The target was a bacterial immunity protein of the MafI family, or possibly one domain of it. Its binding site was a largely helical surface with adjoining loops, where hydrophobic side chains lay among charged ones.

Target sequence: MEIITKDILARKILDYLHHQLTIEQLVGWAEQAMIDGEYEEDAFDVISDIVARIGLADVRAFGLLWADCEKHLKNLGYEISIESRTGS

Starting binder, a 120-residue nanobody (VHH): QVQLVESGGALVQPGGSLRLSCAASGFTVSSYVMSWYRQAPGKEREWVAVIFYNGAATSYEDSVKGRFTISRDDARNTVYLQMNSLKPEDTAVYYCARHEGTGGNVETYWGQGTQVTVSS

Structure prediction before any mutation:
Amino acid sequence: MEIITKDILARKILDYLHHQLTIEQLVGWAEQAMIDGEYEEDAFDVISDIVARIGLADVRAFGLLWADCEKHLKNLGYEISIESRTGS
Amino acid sequence: QVQLVESGGALVQPGGSLRLSCAASGFTVSSYVMSWYRQAPGKEREWVAVIFYNGAATSYEDSVKGRFTISRDDARNTVYLQMNSLKPEDTAVYYCARHEGTGGNVETYWGQGTQVTVSS
């Protein structure tokens, strides 16, 4: 089992926000991470908290709100901004 | 045979404290991710708290964070939920749960539940 870092967890959340993962896939990953994942030692508390919230809370019925994802990413050391641009 | 027996539920006034116990048999609590859920009348069961097998990693639902503490006594093979500053919205049947991953699925084993009522 690969060690789950803050960056790995953030990438999963970002993949969900970018529609590269469904809510079912994200929750399934978090459930497995909670049960038998190994976490980066320096970030154990923040990673375990977020995977438990995704995997154990009933987010399948409601999904993760953008605000929830922003909160998780901030706790992992990321800052999110929304920008719109004309495509090239 | 896996068995979880919750106890300690009671009627308590708002602001009061209560400690729930989950006595486990048929397995060792320190080898599993253990949690508490609750179900209020007419509502679906909701997650409250979890303790990981290292014993130090815990997580809580936002409305109970800072008021509830999950803990474990390995010698008694028992999981606890210390509930402080209780509010009427904490009224529910509280369930202990064991989580186990098998073949890409997570299996959850439940206790019978213990009733907590917070009423003035």

All structures and effects here were computed rather than measured, each effect reflecting how a predicted interface was rated. Numbering is sequential along each chain and follows no antibody scheme.

In the starting design, which was the first running best, CDR2 placed Phe52 against target Met34, Ser48 and Ala52, and Val50 against target Leu56. His99 and Val106 of CDR3 rested on target Ile35. The framework also took part: Trp47 lay against target Arg53 and Leu56, and Asp62 formed salt bridges with target Arg53 and Lys71.

## Variant 1: A57D

Judged against the running best, A57D conferred greatly diminished predicted binding. Binder Ala57, in CDR2, had rested against target Phe44, and with aspartate the binder could not be placed reliably. A carboxylate is costly to strip of water, and an aromatic neighbor probably offered little in return.

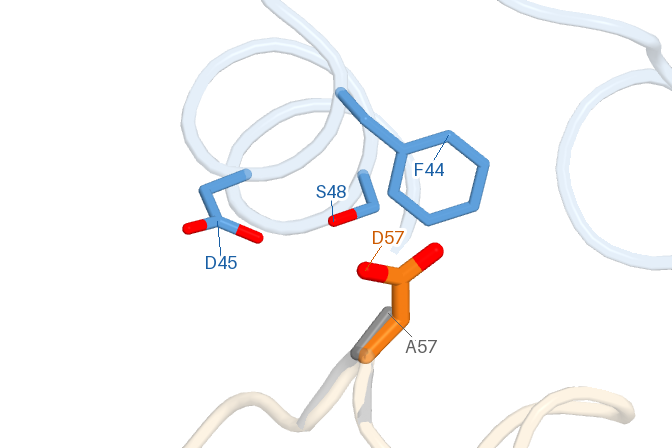
A57D laid onto the earlier design's pose, with the old side chain in gray, the new one in orange and target Phe44, Asp45 and Ser48 in blue. These views use one predicted model apiece and draw its polar contacts as dashes; the text counts only contacts that most of the models share.

## Variant 2: E100L

The E100L mutation left predicted affinity about where it was and was not kept. Glutamate and leucine at this CDR3 position both only grazed target Ile35, so trading a charge for a hydrophobic group apparently had little to act on.

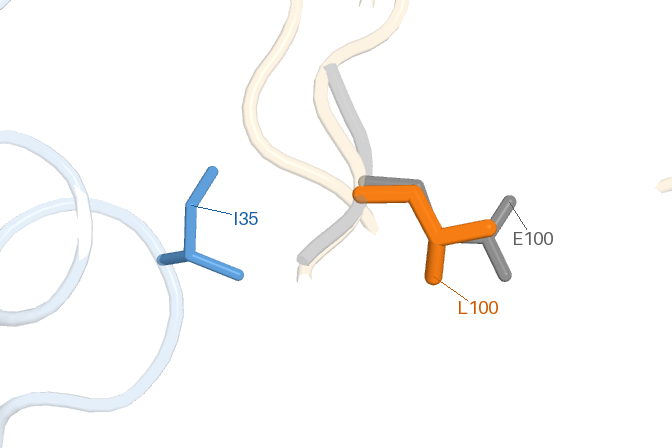
E100L beside target Ile35.

## Variant 3: F52I

Relative to the running best, F52I was predicted to bind worse. The binder's Phe52 ring had spanned target Met34, Ser48 and Ala52, whereas isoleucine gave no dependable binding orientation. Its shorter, branched side chain probably could not cover the same surface.

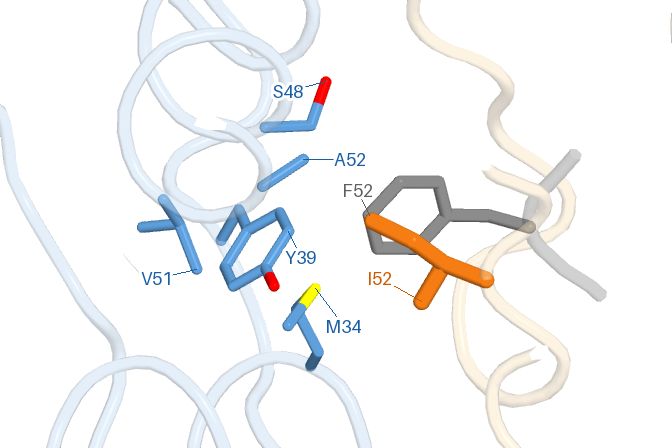
F52I with target Met34, Tyr39, Ser48, Val51 and Ala52.

## Variant 4: Y53F

As modelled, Y53F rendered the binder about as sticky toward the target as before, and it was not kept. Tyr53 in CDR2 had hydrogen-bonded to the backbone of target Ile35, which phenylalanine only brushed. That bond seemed to be worth little, perhaps because water could replace it.

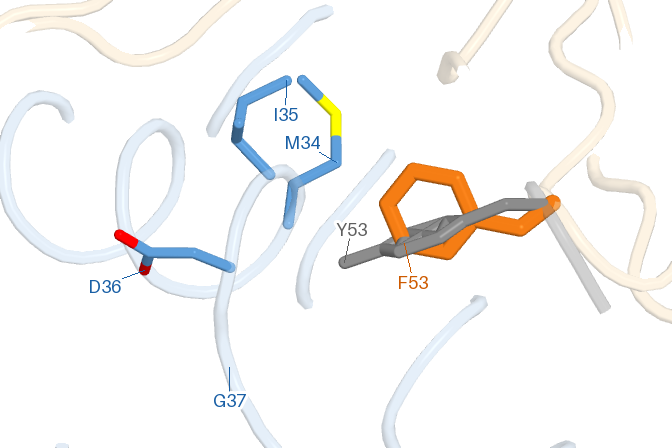
Y53F with target Met34, Ile35, Asp36 and Gly37.

## Variant 5: F52H

The computed effect of F52H on binding was detrimental. Packing against target Met34, Ser48 and Ala52 gave way to an uncertain complex. Histidine retained a flat ring, but a smaller and more polar one, suggesting that aromatic character alone was insufficient.

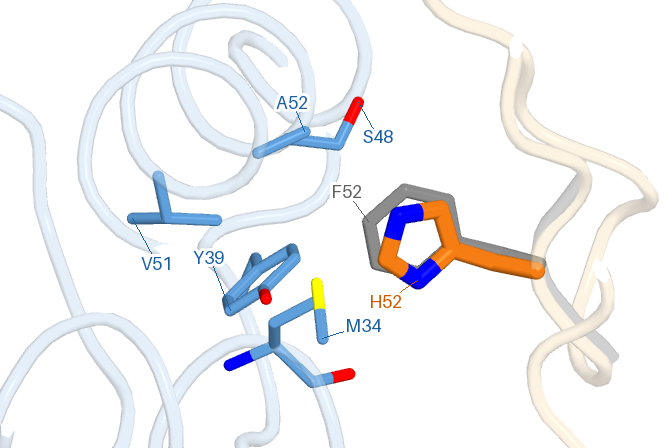
F52H laid onto the earlier design's pose, near target Met34, Ser48 and Ala52.

## Variant 6: V50Y

Predicted affinity following V50Y, with the running best as reference, decreased sharply. Binder Val50 had sat against target Leu56, and no convincing arrangement emerged with tyrosine. The much larger side chain may have had no room between the two proteins.

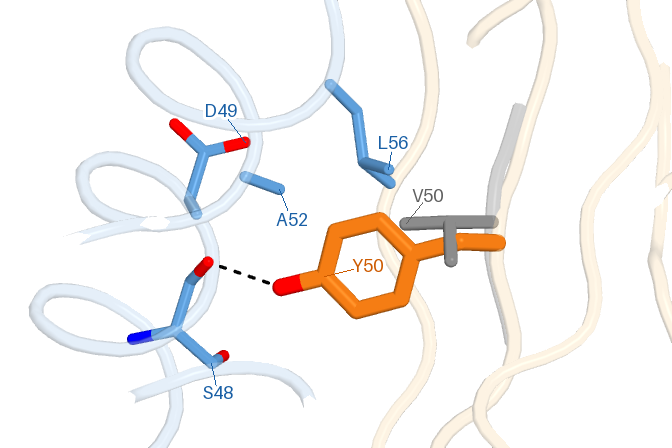
V50Y with target Ser48, Asp49, Ala52 and Leu56.

## Variant 7: G101W

Judged against the running best, G101W conferred no clear change in predicted binding. Gly101 in CDR3 had scarcely reached target Ile35, while tryptophan lay across target Glu31, Gln32 and Ile35. The added contact brought no evident benefit, and glycine stayed.

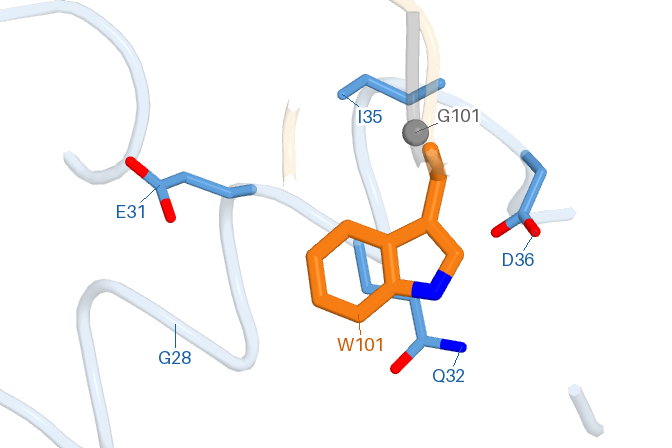
G101W with target Glu31, Gln32, Ile35 and their neighbors.

## Variant 8: F52P

The F52P mutation severely compromised predicted affinity. The aromatic contact with target Met34, Ser48 and Ala52 was removed, and the binder's position became uncertain. Proline also restricts the backbone and lacks an amide hydrogen, so it may have distorted CDR2 as well.

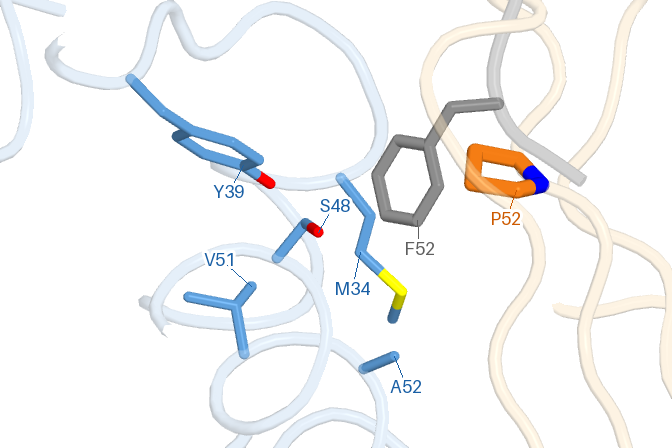
F52P with target Met34, Tyr39, Ser48, Val51 and Ala52.

## Variant 9: G101K

Relative to the running best, G101K was expected to bind about the same, and it was not kept. Where glycine had grazed target Ile35, lysine packed against and hydrogen-bonded to target Gln32 and formed a salt bridge with target Asp36. As with tryptophan, the cost of ordering a large side chain may have offset the new contacts.

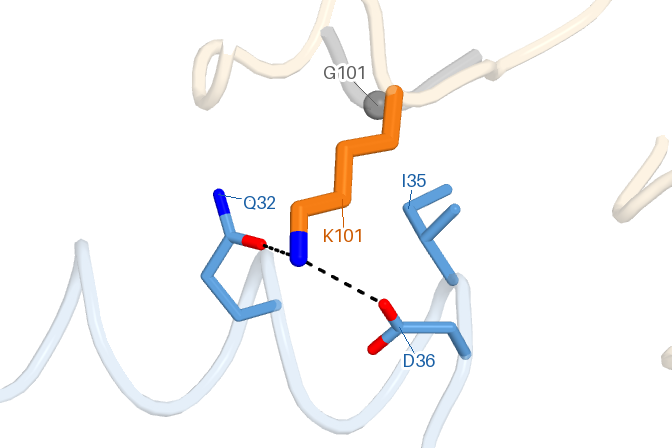
G101K with target Gln32, Ile35 and Asp36.

## Variant 10: F52L

In the prediction, F52L rendered the binder less sticky toward the target. Leucine yielded no trustworthy complex in place of the ring's fit against target Met34, Ser48 and Ala52. Since leucine is also hydrophobic, size and shape probably mattered here.

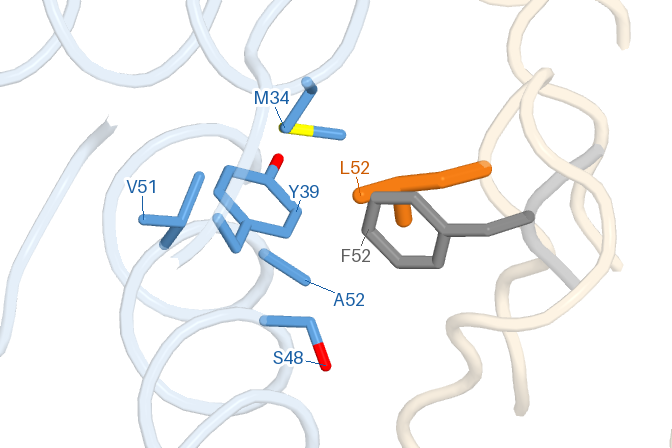
F52L with target Met34, Tyr39, Ser48, Val51 and Ala52.

## Variant 11: F52V

The effect of F52V on predicted binding was detrimental. Again the binder had no well-defined placement, and valine was probably too short to bridge target Met34, Ser48 and Ala52 as phenylalanine had. The starting design remained the running best.

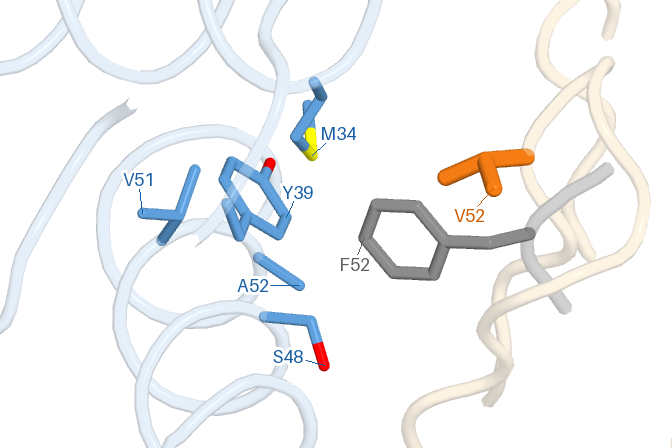
F52V with target Met34, Tyr39, Ser48, Val51 and Ala52.

## Variant 12: G55R

Predicted affinity following G55R increased over that of the running best. Binder Gly55, in CDR2, had made no consistent contact, whereas arginine formed a salt bridge with target Glu41 and lay against target Phe44. Its length and charged tip probably suited an acid and an aromatic ring situated close together. G55R was carried forward.

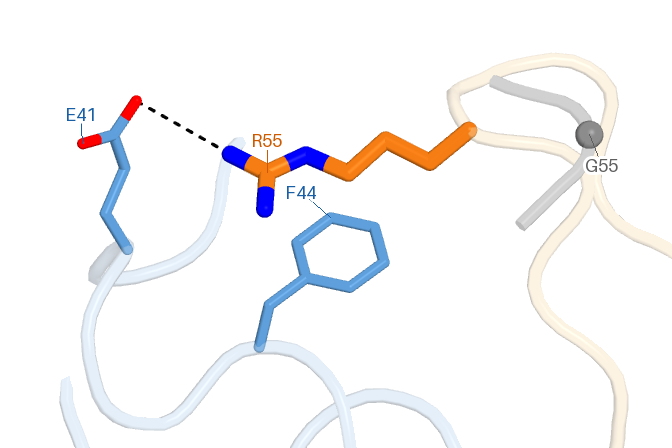
G55R with target Glu41 and Phe44.

## Variant 13: S59Y

Judged against the new running best, S59Y conferred diminished predicted binding. Ser59 in CDR2 had touched and hydrogen-bonded to target Asp49. Tyrosine packed against target Ser48 and Asp49, but its hydrogen bonds went to Ser48 and the backbone of target Asp45. Binder Val33 also lost contact with target Ile35, and binder Trp47 with target Ala57, suggesting that the bulk unsettled the wider fit.

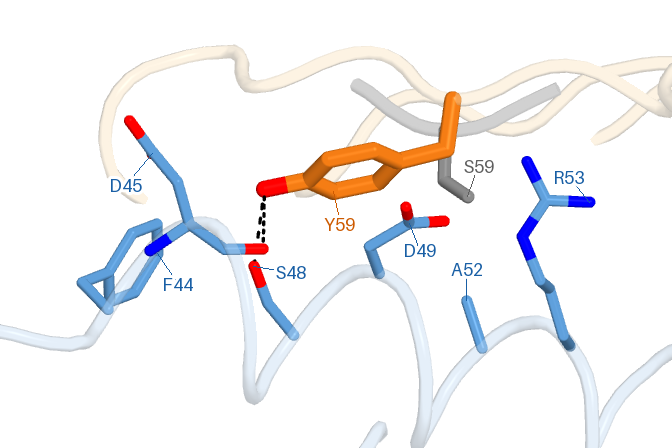
S59Y with target Asp45, Ser48, Asp49 and their neighbors.

## Variant 14: E100G

The E100G mutation boosted predicted affinity and joined G55R in the running best. Like glutamate, glycine hardly touched target Ile35, and the changes lay elsewhere. The backbone of binder Gly104 gained a hydrogen bond to target Gln32, binder Tyr53 switched its bond from the backbone of target Ile35 to that of Gly37, and binder Val33 left target Ile35. Since leucine had removed the same charge without benefit, glycine probably helped by letting CDR3 settle differently.

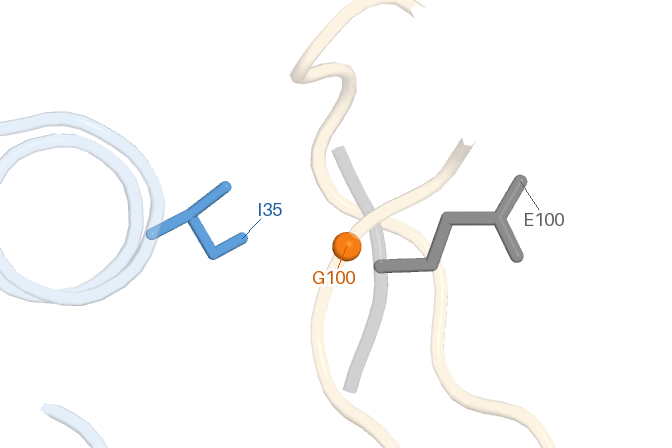
E100G beside target Ile35.

## Variant 15: V106S

Relative to the running best, V106S was predicted to bind worse. Val106 in CDR3 had nestled against target Glu31, Gln32 and Ile35, while serine held no lasting contact. Binder His99 also lost its packing with target Met34, although binder Tyr53 regained its bond to the target's Ile35 backbone. Valine's nonpolar bulk probably helped hold the loop against the helix.

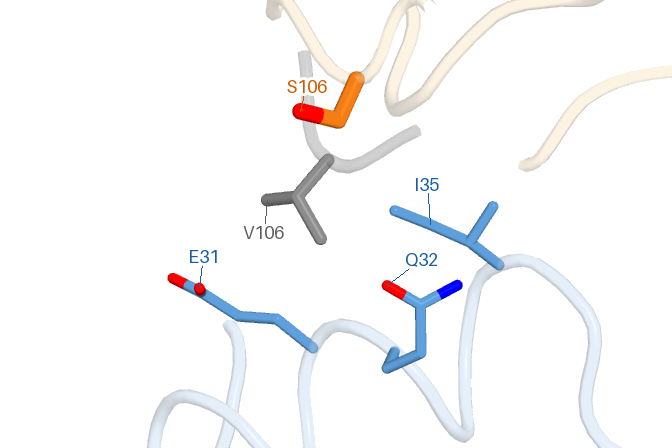
V106S with target Glu31, Gln32 and Ile35.

## Variant 16: Y53K

As modelled, Y53K rendered the binder stickier toward the target, and the running best became Y53K+G55R+E100G. Tyrosine had bonded to the backbone of target Gly37. Now the binder shifted, with Lys53 lying against target Ile35 and making a backbone-to-backbone hydrogen bond with target Met34.

Binder Asn54 gained similar bonds with target Met34 and Ile35, and binder Tyr37 bonded to the backbone of target Ala57. Binder Val50, Asn54 and Ser59 gave up packing against target Leu56, Phe44 and Asp49, respectively. The benefit probably came from closer backbone pairing, as the lysine formed no salt bridge.

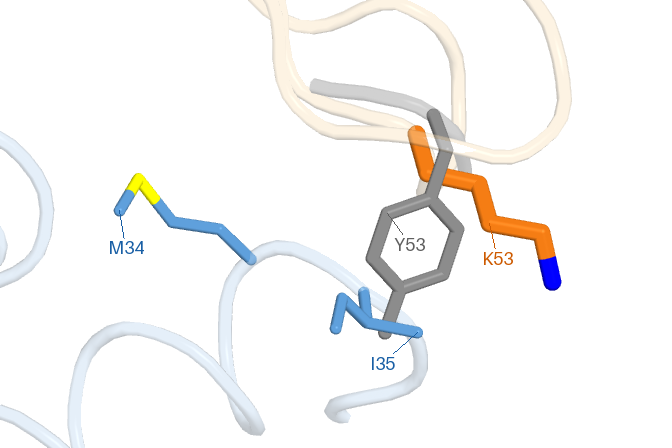
Y53K with target Met34 and Ile35, the old binder laid onto the new pose.

## Variant 17: F52L

On this background, the computed effect of F52L on binding was detrimental. Leucine kept the contact with target Met34 but not those with Ser48 and Ala52, and the binder moved. Its Lys53 traded backbone pairing with target Met34 and packing against Ile35 for a bond to the Ile35 backbone and a salt bridge with target Asp36. Binder Val50 returned to target Leu56, while binder Tyr37 lost its bond to target Ala57. The ring therefore appeared to support the whole arrangement.

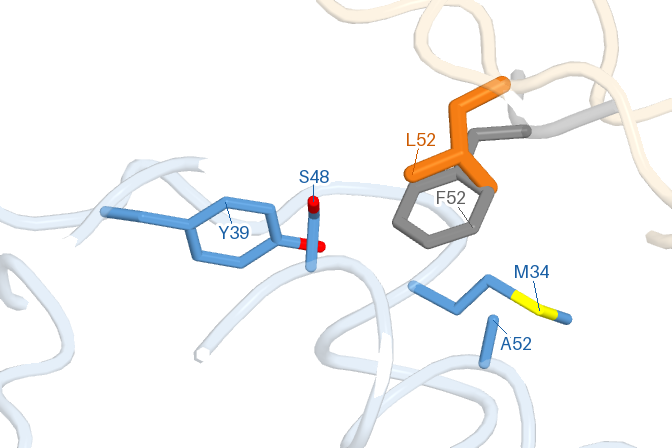
F52L with target Met34, Tyr39, Ser48 and Ala52.

## Variant 18: S59R

Predicted affinity following S59R, with the running best as reference, decreased. Serine's hydrogen bond to target Asp49 was replaced by a salt bridge with target Asp45, a hydrogen bond to target Ser48, and packing along target Asp45, Ser48, Asp49 and Ala52.

Binder Trp47 gained contact with target Ala52, and binder Val50 and His99 with target Leu56. However, binder Tyr37 and His99 lost their bonds to the target backbone at Ala57 and Gly55, and binder Trp110 left target Ala57. As with tyrosine, a large residue here seemed to gain local contacts at the expense of distant ones.

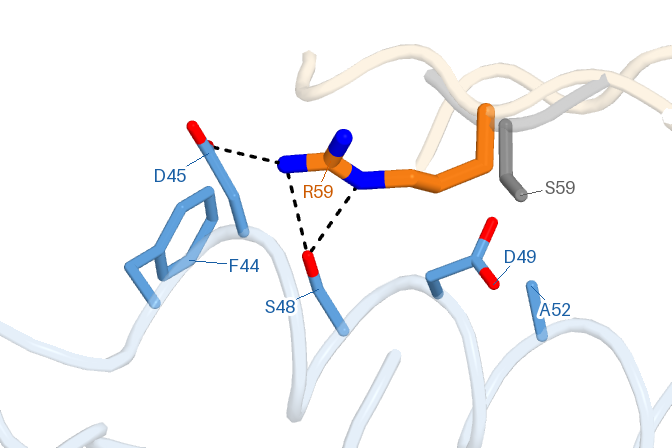
S59R with target Phe44, Asp45, Ser48, Asp49 and Ala52.

## The resulting design

The overall best was Y53K+G55R+E100G. It was predicted to bind far better than the starting design, and its interface was modelled with confidence.

Final sequence: QVQLVESGGALVQPGGSLRLSCAASGFTVSSYVMSWYRQAPGKEREWVAVIFKNRAATSYEDSVKGRFTISRDDARNTVYLQMNSLKPEDTAVYYCARHGGTGGNVETYWGQGTQVTVSS

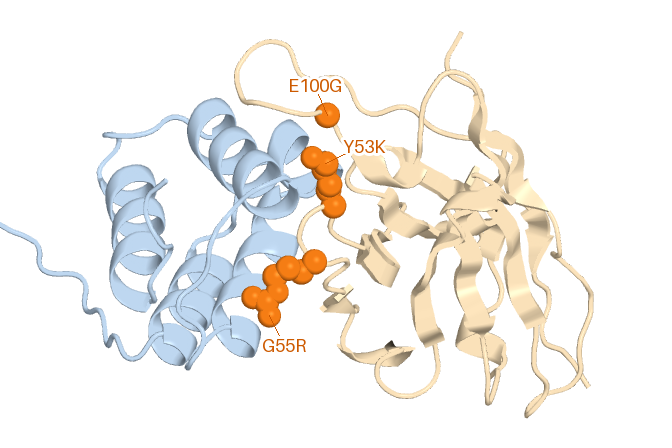
The whole final complex, with the target in pale blue, the binder in pale orange and the side chains that differ from the start as orange spheres.

## What the target wanted from a binder

The predictions favored an interface built around CDR2, with phenylalanine at binder position 52 covering target Met34, Ser48 and Ala52. Beside it, they favored lysine at 53, which accompanied backbone pairing with target Met34 and Ile35, and arginine at 55 to reach target Glu41 and Phe44. In CDR3 they preferred flexible glycine at 100 and nonpolar valine at 106, which ended up against target Arg60. Framework contacts, including Trp47 with target Arg53 and Leu56 and Asp62 with target Arg53 and Lys71, completed the interface but were not tested by mutation.

The predictions also favored keeping binder positions 50, 57 and 59 small, as valine, alanine and a serine bonded to target Asp49. Extra contacts from binder position 101 offered no clear advantage. The changes to avoid in the binder were any of the tested replacements for Phe52, especially proline, along with a large ring at 50, an acid at 57, bulk at 59 and a small polar residue at 106.